# Review of a minibinder against UPF0102 protein NMB2089

The target was NMB2089, a UPF0102 family protein from Neisseriales.

Target sequence, possibly a single domain: MRLNHKQGEAGEDAALAFLQSQGCTLLARNWHCAYGEIDLIVKNGGMILFVEVKYRKNRQFGGVAYSISPSKLLKLQRSVEYYLQQNRLTNVPCRLDAVLIEGSRPPEWIQNITG

The binder was a helical minibinder of 63 residues.

Starting sequence: SQQERFRKMKEETIELIKVLSDEFIEQIEKGKSPSLVMLAKNNVVNNIKKLIRIIIAERKAQQ

The predicted pose of the binder on its target:
């Protein structure tokens, strides 16, 4: 509610700034539908990226690659379907990504989180 | 054990491939857009690649 909400907004701000520094442009933030939420939706060239922002408090050295649970992946896929249908996007390349935020360290961009 | 960890990783990835393949087939059967079909296909392909990486890592650990 208080600190967690403000901390989540700060993490999303940092992730967006990082993605914008990499050439992405914002399409939607905190986008919500009946199936769930998508933290950031950005365009990178001709591709639309659906980005999950993960805020880690403290991670051990030698970080583990990001992985997504089957249930979370399916919910995310349903949300992406809703976004593309609502915006009449039928033939655009898409990708599911994550940005990991850990304190003041540089954001870590995990591209193509399905694997 | 390391061998048990590889076995668990393989089992989990195989299960995910089955779920994602069903989703991919559903997208085709429902006539979903090219964007959605390609996303569903990428989910399957990426997990097949992940499974192969696990198998290769397991083999190296046995050397």
């Amino acid at each position: 509610m208080r600190l967690n909400h403000k901390q989540g907004e700060a993490g999303e701000d940092a992730a967006l700034a990082f993605l914008q520094s990499q050439g992405c442009t914002l399409l939607a933030r905190n986008w919500h539908c009946a199936y769930g939420e998508i933290d950031l939706i950005v365009k990178n060239g001709g591709m639309i990226l659906f980005v999950e922002v993960k805020y880690r408090k403290n991670r051990q050295f030698g970080g583990v690659a990001y992985s997504i649970s089957p249930s979370k992946l399916l919910k995310l896929q349903r949300s992406v379907e809703y976004y593309l249908q609502q915006n009449r996007l039928t033939n655009v390349p898409c990708r599911l990504d994550a940005v990991l935020i850990e304190g003041s360290r540089p954001p870590e961009w995990i591209q193509n989180i399905t694997g | 054990s390391q061998q048990e960890r590889f076995r668990k990783m393989k089992e989990e990835t195989i299960e995910l491939i089955k779920v994602l393949s069903d989703e991919f087939i559903e997208q085709i059967e429902k006539g979903k857009s090219p964007s959605l079909v390609m996303l569903a296909k990428n989910n399957v392909v990426n997990n097949i690649k992940k499974l192969i990486r696990i198998i290769i890592a397991e083999r190296k650990a046995q050397q």

The site comprised a helical face of the target from P70 to Q85, strand residues C94 and L96, and the loops around I68, T90 and T114. Every structure and binding outcome described here was computed rather than measured. Each trial edited the best design so far, called the incumbent, and only improvements were carried forward.

## 1. N46R

N46R was predicted to make the binder less potent than the incumbent, at this point the starting design. It put a long, positive side chain in the binder's second helix. Neither design could be placed reliably on the target, so contacts could not explain the decline.

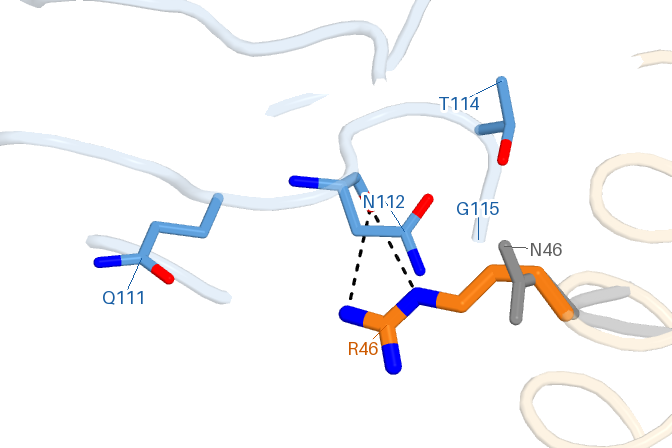
N46R is shown near target N112, T114 and G115, with the old side chain gray, the new one orange and target residues blue. In every panel, a dashed line is a polar contact in that particular model; the text follows the consensus of the predictions, so the two can differ.

## 2. S33T

The S33T variant's modelled binding paralleled the incumbent's. The edit kept a hydroxyl in the binder's connecting loop and added a methyl group. How the binder sat on the target remained uncertain.

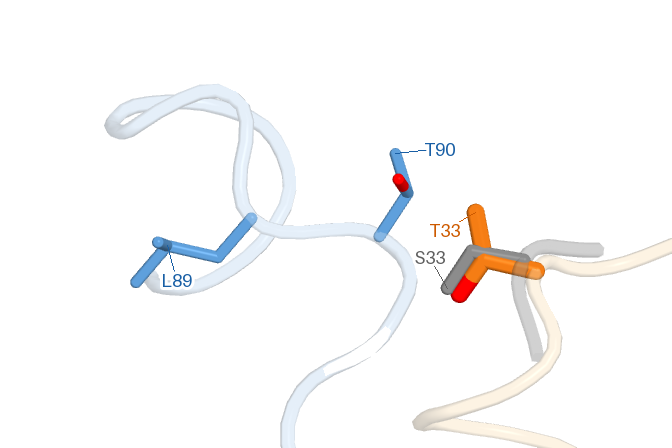
S33T is shown with target L89 and T90.

## 3. E26K

With E26K, the binder was expected to bind about equally well. Reversing this charge on its first helix still gave no dependable arrangement of the two proteins.

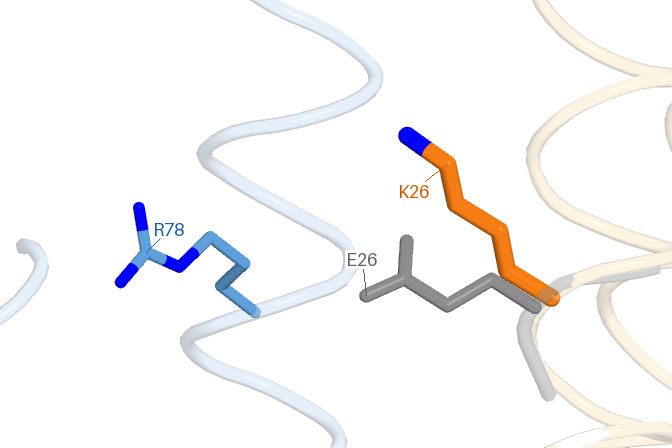
E26K is shown with target R78.

## 4. K32T and S33R

The variant combining K32T and S33R lost predicted affinity. The pair moved a positive charge one step along the binder's loop, but without a trustworthy complex the cause was unclear. The starting design remained the incumbent.

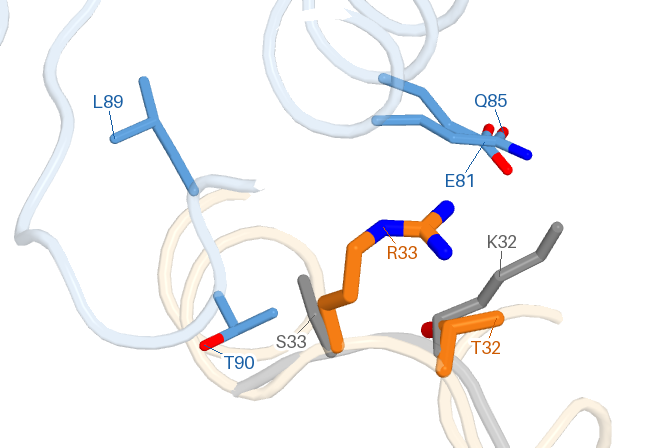
K32T and S33R are shown with target E81, Q85, L89 and T90.

## 5. E23F

E23F made the binder more potent in the predictions, and the variant became the incumbent. The binder now had a defined position, with F23 on its first helix resting against target Q77 and R78. Both are polar at the tip but have hydrocarbon stems, which probably suited an aromatic ring better than a charged glutamate.

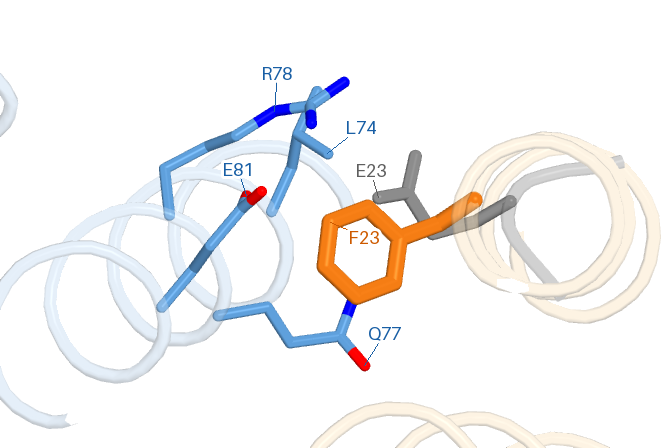
E23F is shown with target L74, Q77, R78 and E81.

## 6. N47L

The N47L variant outperformed the incumbent in computed binding and was carried forward. On the binder's second helix, N47 had only grazed target T114, whereas leucine settled against it, plausibly because a nonpolar side chain is easier to bury than an amide. Elsewhere, binder F23 gained contact with target L74, and a close approach between two negative residues, binder E26 and target E81, disappeared.

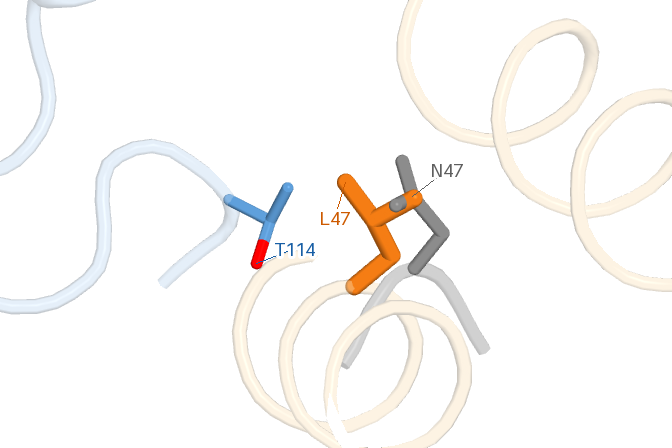
N47L is shown with target T114.

## 7. S35M

With S35M, the binder was expected to bind far worse. Binder S35, near the start of the second helix, had hydrogen-bonded to the backbone of target T90, N91 and V92. With methionine, the complex could no longer be modelled with confidence. The likely reason was that this loop needed a small hydrogen-bonding partner, and methionine added bulk while removing the hydroxyl.

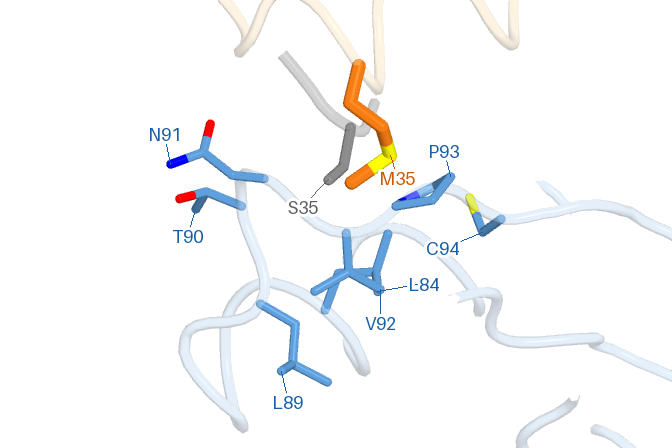
S35M is shown with target L84, L89, T90, N91 and V92.

## 8. L39F

The L39F variant gained a great deal of predicted affinity and became the incumbent. Both side chains reached from the binder's second helix to target V80, C94 and L96, so the larger ring presumably filled the same hydrophobic patch more completely.

The first helix also adjusted: binder L16 met target I68, binder L20 met target Q77, and binder F23 traded target L74 for E81. A hydrogen bond from binder N43 to target Q77 was lost.

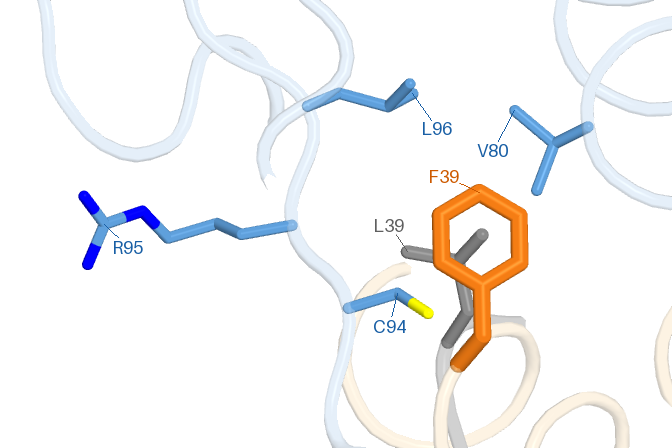
L39F is shown with target V80, C94 and L96.

## 9. L20A and L36I

Together, L20A and L36I were predicted to make the binder more potent, and both were kept. On the binder's first helix, L20 had leaned on target L73, Q77 and T114, while alanine only brushed the first two. On its second helix, I36 retained leucine's contacts with target E81, L84 and Q85. The unfavorable approach of binder E26 to target E81, seen again in the incumbent, went away.

Less bulk may have let the helices seat more comfortably, or isoleucine may have fitted better. Neither edit was tried alone, so neither could take the credit.

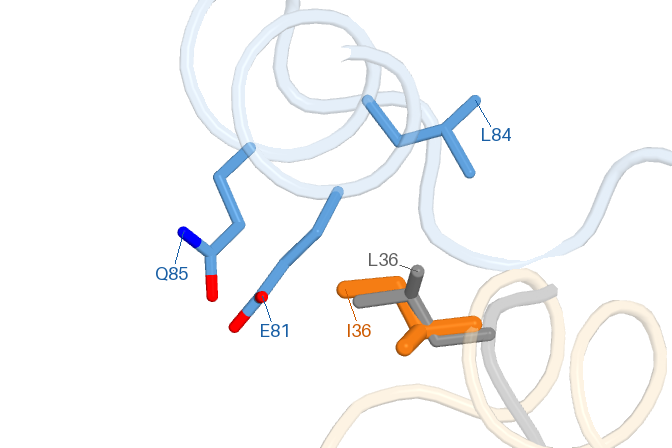
L36I is shown with target E81, L84 and Q85.

## 10. N43V

The N43V variant roughly matched the incumbent in predicted binding and was not kept. Valine on the binder's second helix preserved contact with target T114 but gave up asparagine's hydrogen bond to it. Contacts of binder V19 with target L73 and binder N46 with target G115 also lapsed. The hydrogen bond seemed dispensable, or was offset by easier burial of valine.

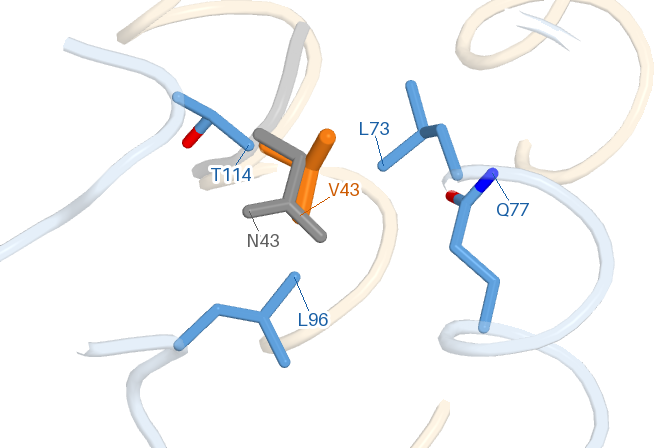
N43V is shown with target L73, Q77, L96 and T114.

## 11. L16Y and V19L

With L16Y and V19L on its first helix, the binder was expected to bind worse. Y16 kept leucine's contacts with target I68, P70 and L73, adding S69 and a hydrogen bond to the I68 backbone. Binder position 19 kept target L74 but exchanged L73 for P70. Meanwhile, binder R53 lost its hydrogen bond to the backbone of target G115. The added bulk may have shifted the binder, although the two edits' effects could not be separated.

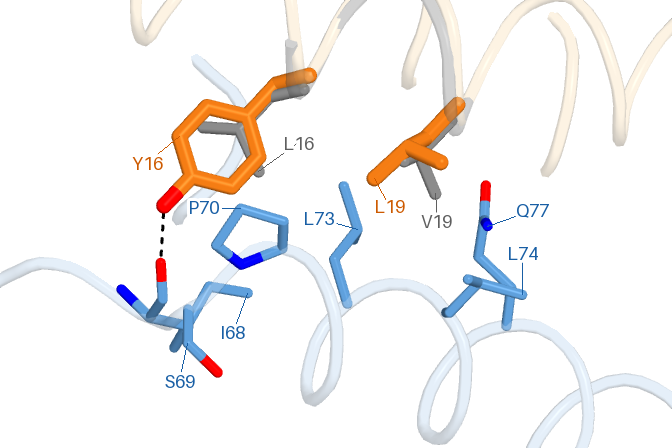
L16Y and V19L are shown with target I68, S69, P70, L73 and L74.

## 12. Q27K

The Q27K variant kept about the same predicted affinity, leaving the incumbent in place. Q27, on the binder's first helix, had made only glancing contact with target R78 and E81, whereas lysine lay against E81 and formed a salt bridge. Surface charge pairs often repay little more than the cost of shedding water, which may have applied here.

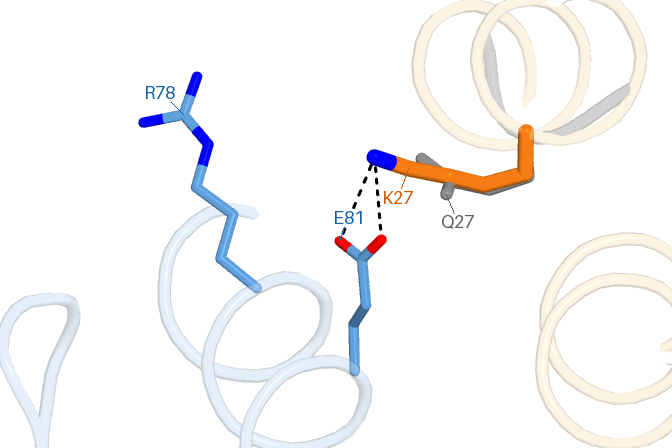
Q27K is shown with target R78 and E81.

## 13. F39Y

F39Y was predicted to render the binder far less potent. Either ring touched target Q77, V80, C94 and L96, so the contacts alone did not explain the drop. Tyrosine differs only by a hydroxyl, which probably crowded the hydrophobic patch or became buried without a partner.

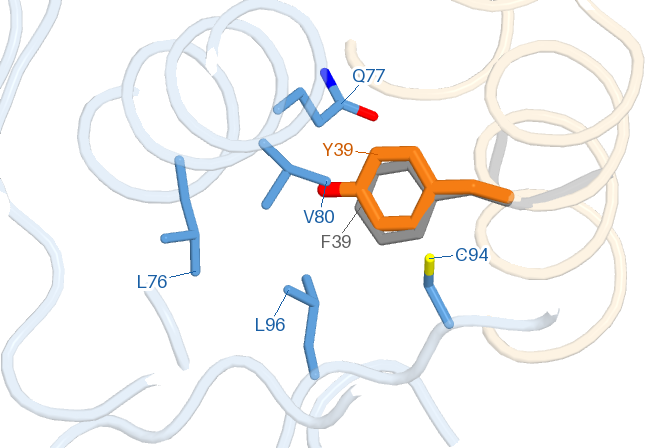
F39Y is shown with target Q77, V80, C94 and L96.

## 14. E15K

The E15K variant's computed binding was on a par with the incumbent's, and the edit was dropped. Both side chains on the binder's first helix lay against target P70, which binder E12 now touched as well. The indifference to charge suggested that the hydrocarbon stem made the contact.

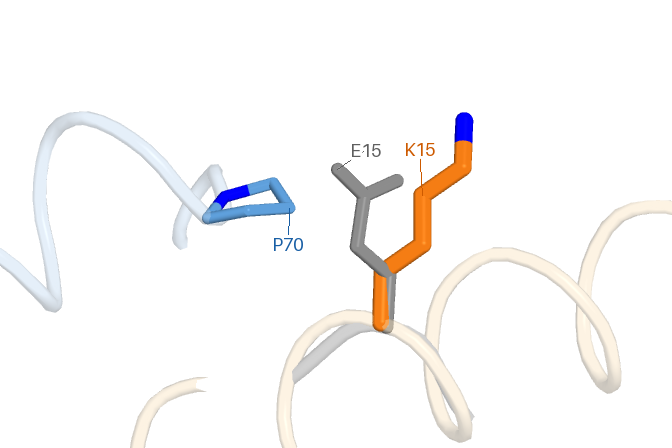
E15K is shown with target P70.

## 15. P34Q

With P34Q, the binder was expected to bind about as well as before, so proline stayed. At the start of the binder's second helix, P34 had scarcely reached target T90 and N91. Glutamine, which has the backbone NH that proline lacks, made a main-chain hydrogen bond with T90. Losing proline's rigidity may have cancelled any benefit.

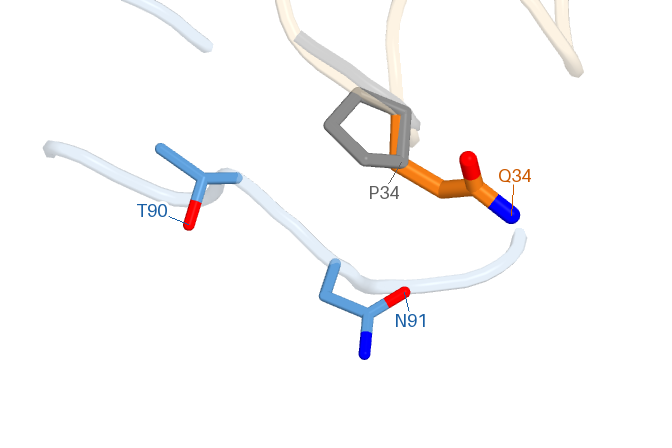
P34Q is shown with target T90 and N91.

## 16. S35H and F39H

The variant combining S35H and F39H lost a great deal of predicted affinity. Binder S35 had hydrogen-bonded along the target backbone from L89 to V92. Histidine kept the bonds to L89 and V92 but merely rested against T90, N91 and L84. Binder H39 held on to target C94 while losing Q77, V80 and L96. Binder S33 and N46 also parted from target T90 and G115, respectively.

A disturbed loop fit and a smaller, more polar ring on the hydrophobic patch were both plausible causes.

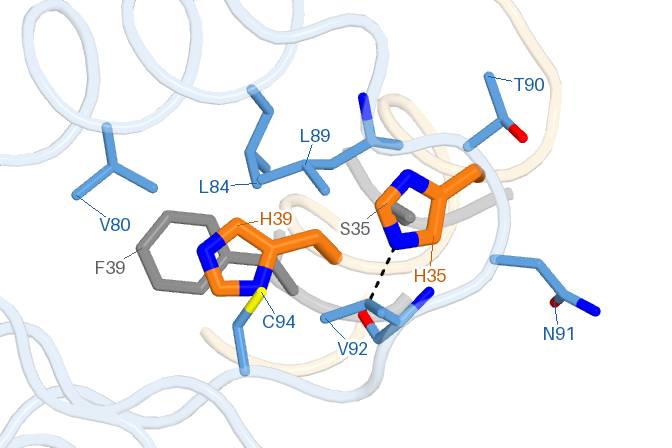
S35H and F39H are shown with target V80, L84, the L89 to V92 loop and C94.

## 17. K32S and P34S

K32S with P34S left the binder about equally potent in the predictions, and neither was kept. In the binder's loop, K32 had formed a salt bridge with target E81 and a hydrogen bond with Q85, whereas serine found no lasting partner. Binder S34 made a main-chain hydrogen bond with target T90 that proline had lacked. Binder K30 took up a salt bridge with target E81 but also neared the target's positive R78. These changes may have balanced out.

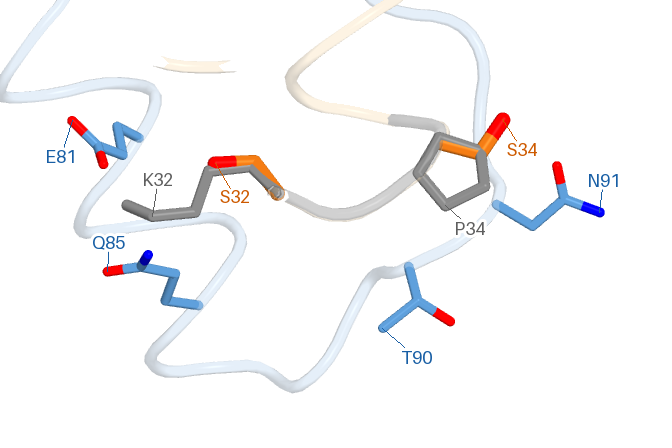
K32S and P34S are shown with target E81, Q85, T90 and N91.

## The final design and what the target favored

The best design came from trial 9 and carried L20A, E23F, L36I, L39F and N47L. Its predicted binding was far better than the start's, and its interface was modelled with confidence.

Final sequence: SQQERFRKMKEETIELIKVASDFFIEQIEKGKSPSIVMFAKNNVVNLIKKLIRIIIAERKAQQ

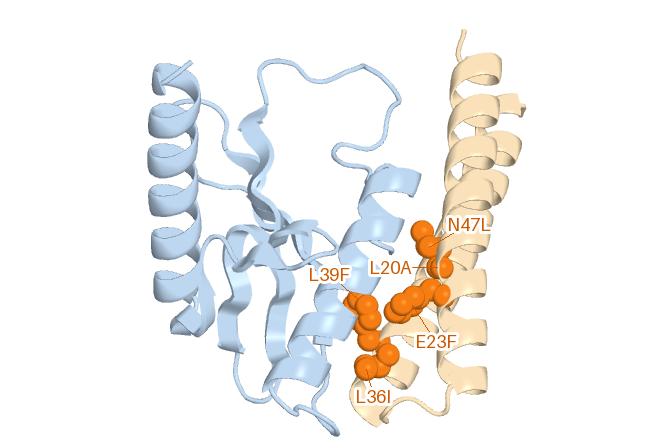
The final complex is shown with the target pale blue, the binder pale orange and side chains that differ from the start as orange spheres.

The predictions most strongly favored two anchors on the binder's second helix: phenylalanine at 39 against target V80, C94 and L96, and serine at 35 bonding to the backbone of target L89 to V92. They also favored nonpolar side chains at binder positions 23 and 47, with phenylalanine across target Q77, R78 and E81 and leucine against target T114. Binder A20 and I36 were supported only as a pair, while binder L16 and V19 covered the target's nonpolar surface around L73.

New polar contacts from binder positions 27 and 34 brought no clear predicted gain, and positions 15 and 43 tolerated the replacements tried. The predictions argued most firmly against polar rings at 39 and bulky side chains at 35, and also against enlarging 16 and 19 together. Overall, they favored a closely fitted hydrophobic face with a small hydroxyl side chain at the target's loop.